User: The target is a Lactococcus muramidase, possibly just one domain of it: MTKAILISGTENTGKTTAINNLYDYYTSKKGRKAKVLYKFPKHPNPKHPDISAILEYEVNSEKKLVVLISIGDSKDDIINQNNNIVDELKKRSKVTKDVDYWIFTSRTTRANYSTAISIATALDHDYTEYPTLDAYYKKLSSPFIKYSLSKINLINSLFIDNIISSEML

The starting design is a 64-residue minibinder: MSKFPPATEEEREHVREGSRRDLEKLDAIDERVRAAGKPSMADLRREIAAAYAELERDIDEASA

Folding the sequences together gives this model.
């Protein structure tokens, strides 16, 4: 049974960082030692840190599959990346119902959000949403506030990552 | 250390309102997590509230 988790938030609120932190947790020796079945892009790009990945790990001799997608700046991006993961699963003789955790992001703009909710609901009628902390995203001119918000956004991504990891453990 | 120009009163109010909204988000998440039988987020909420209070204090002092 697939568990869908939607991380939602406005631009620059740590959605991508949360997905990358989850990827590092799952693949790390202290986490799940997951095998990377698919990752795009294959090599990190600091200017475009968004990823999509299919990870596999074992718990009590049972294999688990996790999907991570941080690309979601437009409704087309959300649709295309989720469909690409479906195709990559098919290449490995898997379907969406074989995935244990499907974790992806969306902006909260109306078209993006509606699209993400539709995808999450189709995967899991009882999907869980974690909104990022995004109070100061728009229309701040002071460099002090912008600098301070980047620190809050970093704190937010760490806390969301910890909550998601704890919930799955 | 004064590394930044002062924030406007409008920006300070925006920060205070945003902090309140974000803490409400955490409270809603905590309610859902507890209802699902998962560990409480009370410690996490306290850390974030403290960070926002520190930010608001620093903004007020920089704007004085």

Where do they meet?

Reply: The binder's first helix follows a target strand and loop, from E129 to S141. Its opening loop and second helix meet a helical stretch beyond, starting at P143. Swaps are always in the binder, and residues numbered above 64 are the target's. Nothing is measured: structures and outcomes are computed, with a prediction model scoring each interface. Each trial is compared with the template, the best design so far.

User: What does E11D+H14I+A51E do? Binder E11 hydrogen-bonds to the backbone of target S141, H14 grazes A135, and A51 touches I155.

Reply: It is predicted to be beneficial and becomes the template. D11 adds a bond to the S141 side chain and meets L140 and F144. I14 lies against Y136, K139 and L140, and E51 forms a salt bridge with K151. Better nonpolar cover and charge pairing may both contribute.

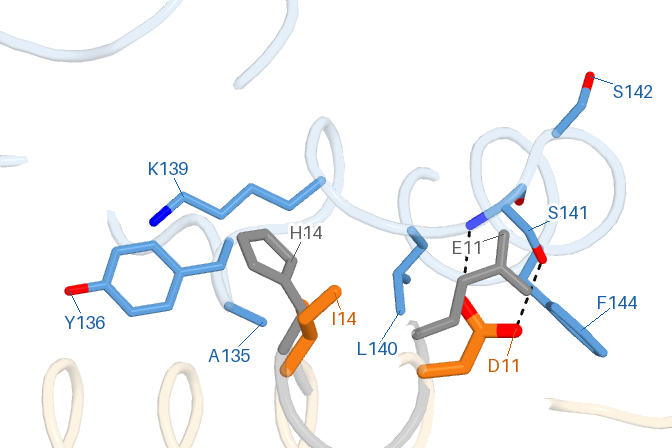
E11D and H14I near target Y136, L140 and S141, with old side chains gray, new ones orange and target residues blue. Dashes in these pictures mark polar contacts in a single prediction; the text follows the consensus of the predictions, so the two can differ.

User: And R21H? R21 rests on target Y136.

Reply: The swap is expected to help and is kept. H21 only brushes D134 and A135, so the contacts don't explain the gain.

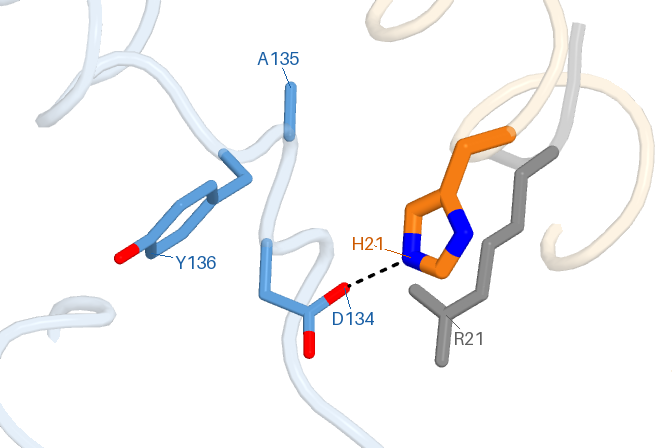
R21H beside target D134, A135 and Y136.

User: What about Y52F, where Y52 contacts target I155?

Reply: It is inferior by the score and is dropped. F52 still meets I155, while binder K38 loses a hydrogen bond to T128. Why removing the hydroxyl costs anything here is unclear.

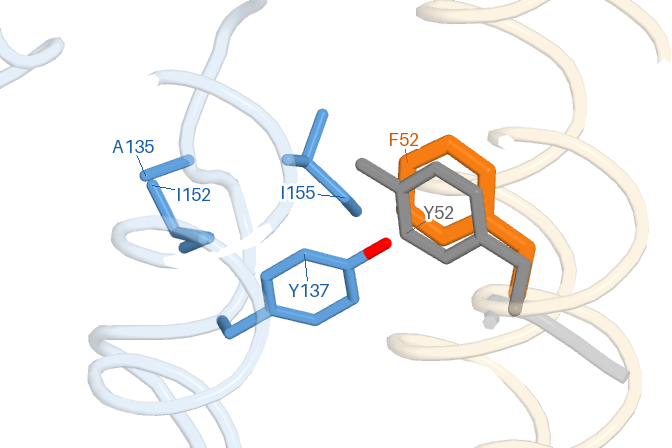
Y52F with target A135, I152 and I155.

User: How does A7F+K25S+V33L+L44A fare? A7 touches target F144, and K25 meets P131, bonds to T132 and pairs with D134. V33 grazes Y130, and L44 lies against L158, F159 and N162.

Reply: It is predicted to be strongly deleterious, and the binder cannot be placed reliably. Losing K25's polar links or L44's nonpolar bulk could be responsible.

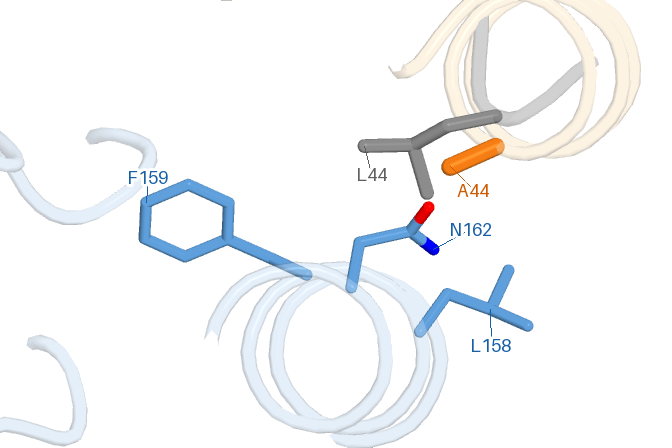
L44A with target L158, F159 and N162.

User: Take F4L+R12K+S19T+V33R. F4 sits against target F144 and Y147, V33 skims Y130, and R12 and S19 have no stable partners.

Reply: This is predicted to boost binding, and all four swaps carry forward. L4 keeps both aromatic neighbours, K12 stays free, and T19 brushes A135. R33 hydrogen-bonds to Y130 and S166, lies along I163 and pairs with E167. Arginine's reach and charge plausibly suit that polar edge, though the trial doesn't isolate it.

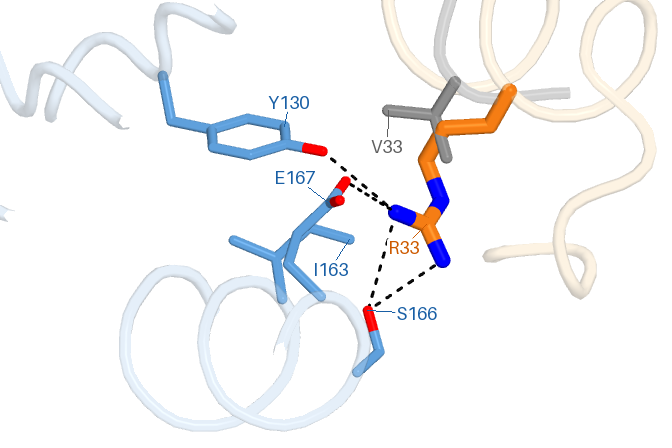
V33R among target Y130, I163, S166 and E167.

User: What of H21V+R32S+K38N+Y52W? H21 now touches target Y136, and R32 grazes E129. K38 pairs with E167 near the target's like-charged K3, and Y52 meets A135 and I155.

Reply: It is far inferior by the score. V21 keeps Y136, but S32 and N38 have no lasting contacts, and W52 holds only I155. The lost salt bridge or tryptophan's bulk may be the cost.

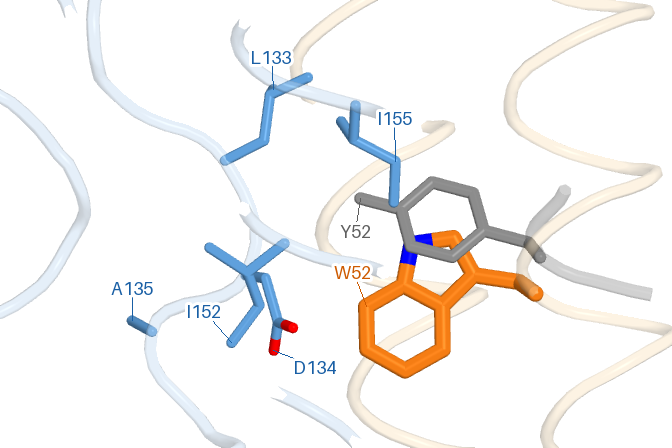
Y52W near target L133, A135 and I155.

User: And D22S+K38S+I48V+E51D? D22 touches target L133 and bonds to the backbone of D134 and A135. I48 meets L133, I155 and F159, while K38 and E51 pair with E167 and K151.

Reply: These swaps are expected to hurt badly. S22 loses the A135 bond, V48 hardly reaches its neighbours, and both salt bridges go. Every side chain is shorter, which probably loosens the fit in several places.

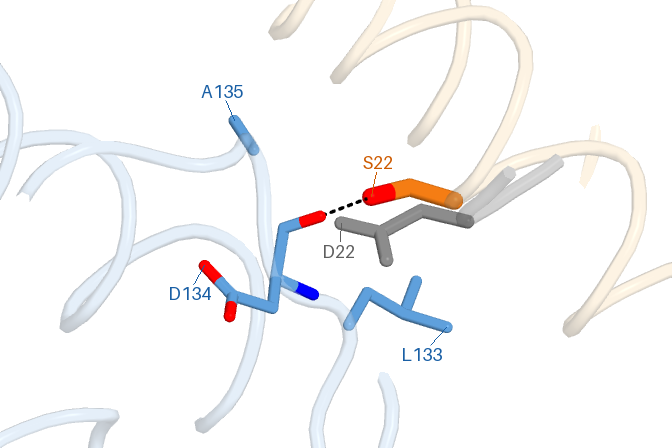
D22S beside target L133, D134 and A135.

User: How about L4R+K25P+E47K+E54P? L4 contacts target F144 and Y147, K25 now just skims P131 to L133, E47 touches L158, and E54 pairs with K151.

Reply: The set is predicted to diminish binding sharply, leaving no trustworthy placement. Proline lacks the backbone NH that helical hydrogen bonding needs, so putting one in each helix may disrupt the fold.

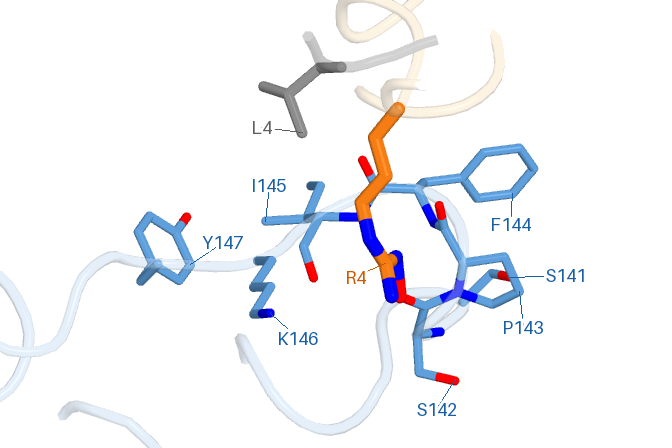
L4R near target P143, F144 and Y147.

User: What happens with I14R+T19S+A28R? I14 covers target Y136, K139 and L140, T19 grazes A135, and A28 has no regular partner.

Reply: It is predicted to be highly deleterious. R14 only brushes K139, R28 finds no partner, and although S19 bonds to Y136, D11 loses L140 and the S141 backbone. A positive charge beside K139 is probably a poor replacement for nonpolar cover.

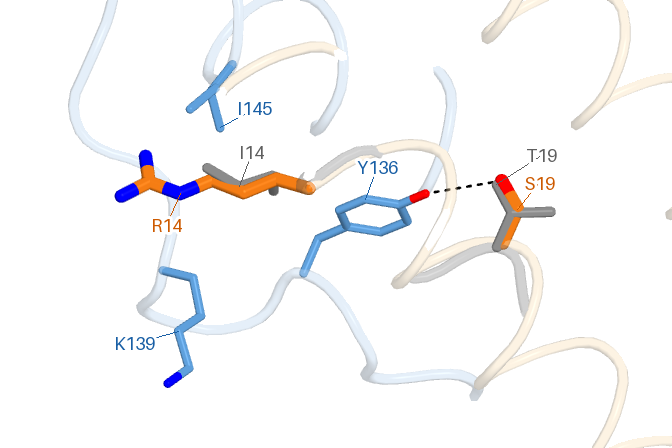
I14R and T19S near target Y136 and K139, with the old binder laid onto the new pose.

User: And D58L alone? D58 touches target Y147 and hydrogen-bonds to it.

Reply: It is expected to hurt. L58 keeps the contact but cannot make the bond, suggesting that the tyrosine's hydroxyl prefers a polar partner here.

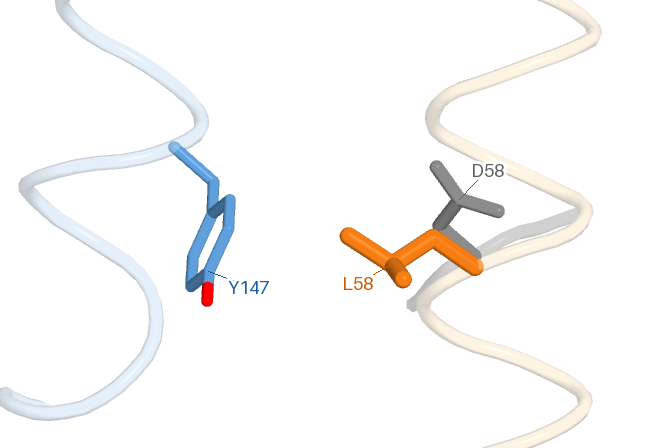
D58L next to target Y147.

User: What does M1L+A7L+E51F do? M1 is free, A7 touches target F144, and E51 meets I155 and pairs with K151.

Reply: By the score it is much inferior. L1 stays free, L7 keeps F144, and F51 contacts I155 and L158. K151 loses its salt bridges to both positions 51 and 54, which added nonpolar contact apparently cannot offset.

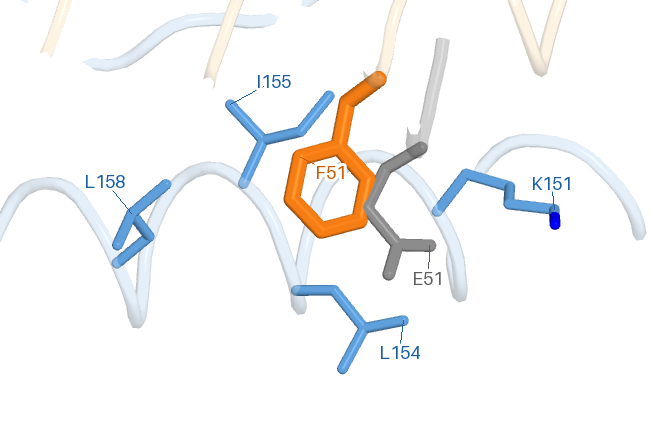
F51 replacing E51 near target K151, I155 and L158.

User: Consider L4A+K38Q. L4 lies on target F144 and Y147, and K38 pairs with E167.

Reply: The pair is predicted to diminish binding greatly. A4 keeps only Y147, and Q38 trades the salt bridge for hydrogen bonds to D126 and T128. Binder R33 and M41 also lose I163 and F159, so both ends of the interface may loosen.

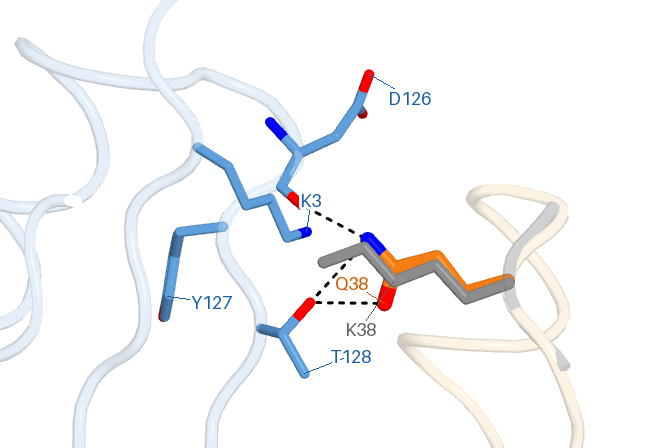
K38Q near target K3, D126 and T128, with the old binder laid onto the new pose.

User: What about P6K+E51A? P6 grazes target F144, and E51 contacts K151 and I155.

Reply: This is predicted to be deleterious. K6 still only grazes F144, while A51 keeps I155 but gives up K151. The missing salt bridge is a likely reason, shared with the D51 and F51 variants.

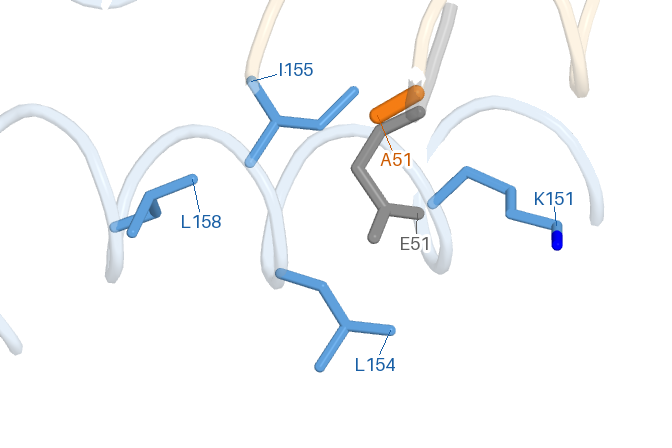
E51A with target K151, L154, I155 and L158.

User: And A7G+R32K+E47Q+E54S? A7 touches target F144, R32 skims E129, E47 meets L158, and E54 pairs with K151.

Reply: It scores as inferior. G7 and Q47 retain only faint contact, K32 has no steady partner, and S54 offers K151 a hydrogen bond in place of a salt bridge. Several small losses probably add up.

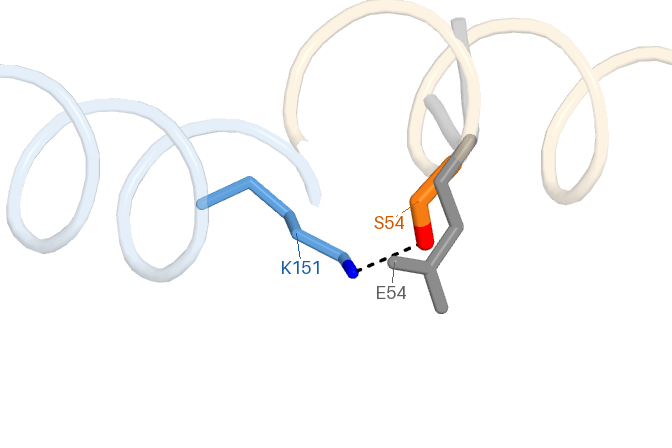
E54S beside target K151.

User: How does D11G+V15I+L44R fare? D11 bonds to target S141 and touches L140 and F144, V15 brushes A135 and L140, and L44 meets L158, F159 and N162.

Reply: It is expected to hurt severely, and the binder's position becomes uncertain. Glycine cannot supply D11's side-chain bond, and arginine brings charge to a largely nonpolar patch. Either could matter.

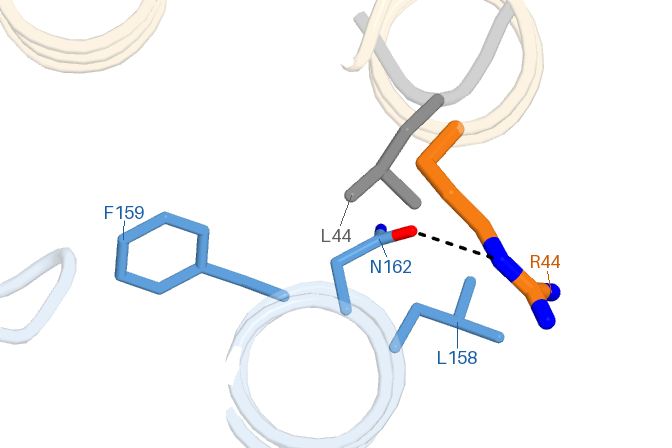
L44R with target L158, F159 and N162.

User: Take R33M+K38I+L44M+L55E. R33 bonds to target Y130 and S166 and, like K38, pairs with E167. L44 meets L158, F159 and N162, and L55 contacts Y147, S148 and K151.

Reply: These are predicted to be very deleterious, with no dependable arrangement of the complex. E167 is deprived of both positive partners and a contacting leucine turns charged, so M44 cannot be judged separately.

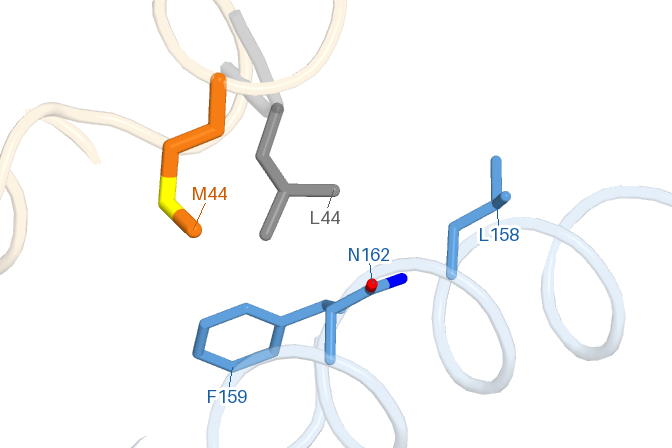
L44M near target L158, F159 and N162, with the variant laid onto the earlier design's pose.

User: What of M41I+Y52F? M41 touches target F159 and I163, and Y52 touches A135 and I155.

Reply: The pair is superior by the score and becomes the template. I41 keeps only I163, and F52 keeps both neighbours, so the contacts offer no clear reason. Since Y52F alone scores lower on an earlier template, the gain may depend on I41 or on swaps kept in between.

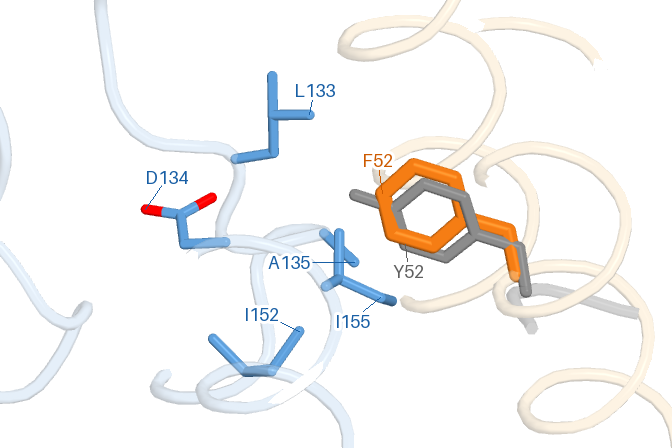
Y52F near target L133, A135 and I155.

User: And I14F+I59F? I14 lies against target Y136, K139 and L140, and I59 against F144.

Reply: They are predicted to diminish binding substantially. F59 keeps F144, but F14 meets A135 and K138 instead, and the binder shifts, with L4 and P5 losing F144, Y147 and P143. The rings may be too bulky for the earlier fit.

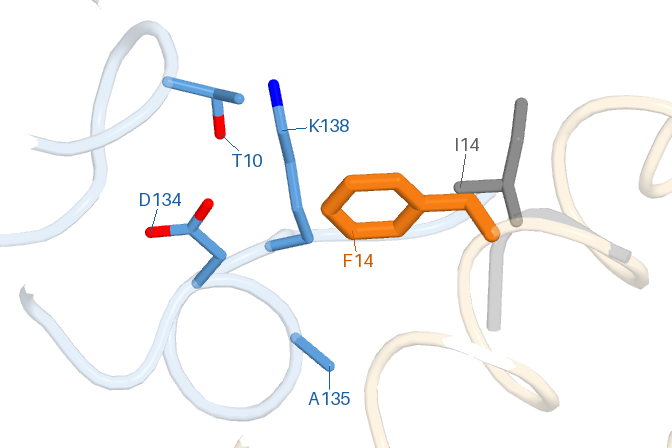
I14F near target A135 and K138, with the old binder laid onto the new pose.

User: What does L4Y+E17D+R32P+L44V do? L4 contacts target F144 and Y147, E17 touches Y136, R32 grazes E129, and L44 meets L158, F159 and N162.

Reply: The combination is expected to hurt a great deal. Y4 keeps both neighbours, but D17 and P32 have no steady contacts, and V44 misses F159. Shorter side chains and a proline in the first helix are plausible causes.

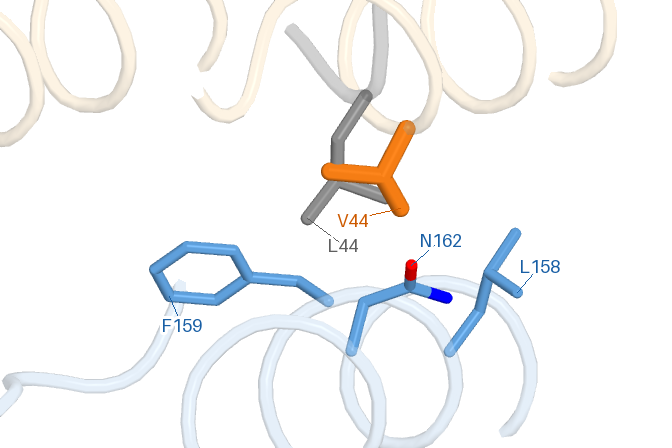
L44V with target L158, F159 and N162.

User: Which design is best overall?

Reply: It is the one carrying E11D+H14I+A51E, R21H, F4L+R12K+S19T+V33R and M41I+Y52F. It is far superior to the start by the score, and its interface is predicted with confidence.

Its sequence is: MSKLPPATEEDKEIVREGTRHDLEKLDAIDERRRAAGKPSIADLRREIAAEFAELERDIDEASA

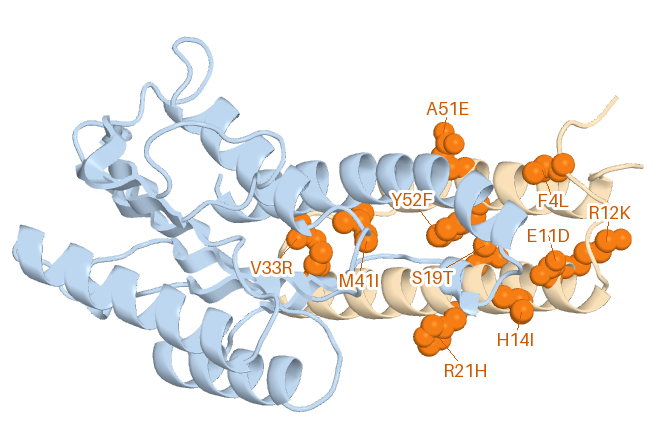
The whole final complex, with the target pale blue, the binder pale orange and side chains that differ from the start as orange spheres.

User: So what does this target want from a binder?

Reply: The predictions favor a nonpolar core with well-matched polar edges, though most swaps come in groups and individual roles remain inferences. Medium-sized aliphatic side chains suit binder position 4 against target F144 and Y147, position 14 against Y136 and L140, and positions 44 and 48 against L158 and F159. L55 and I59 extend that surface, and F52 is favored in the design that has I41.

At the edges, the predictions favor aspartates at 11, 22 and 58, bonding to target S141, the D134–A135 backbone and Y147. Glutamates at 51 and 54 pair with K151, and R33 and K38 pair with E167. Histidine is preferred to arginine at 21, for no evident reason.

They disfavor designs that remove those charged partners, shrink or charge the nonpolar contacts, put arginine or phenylalanine at 14, or place proline within either helix.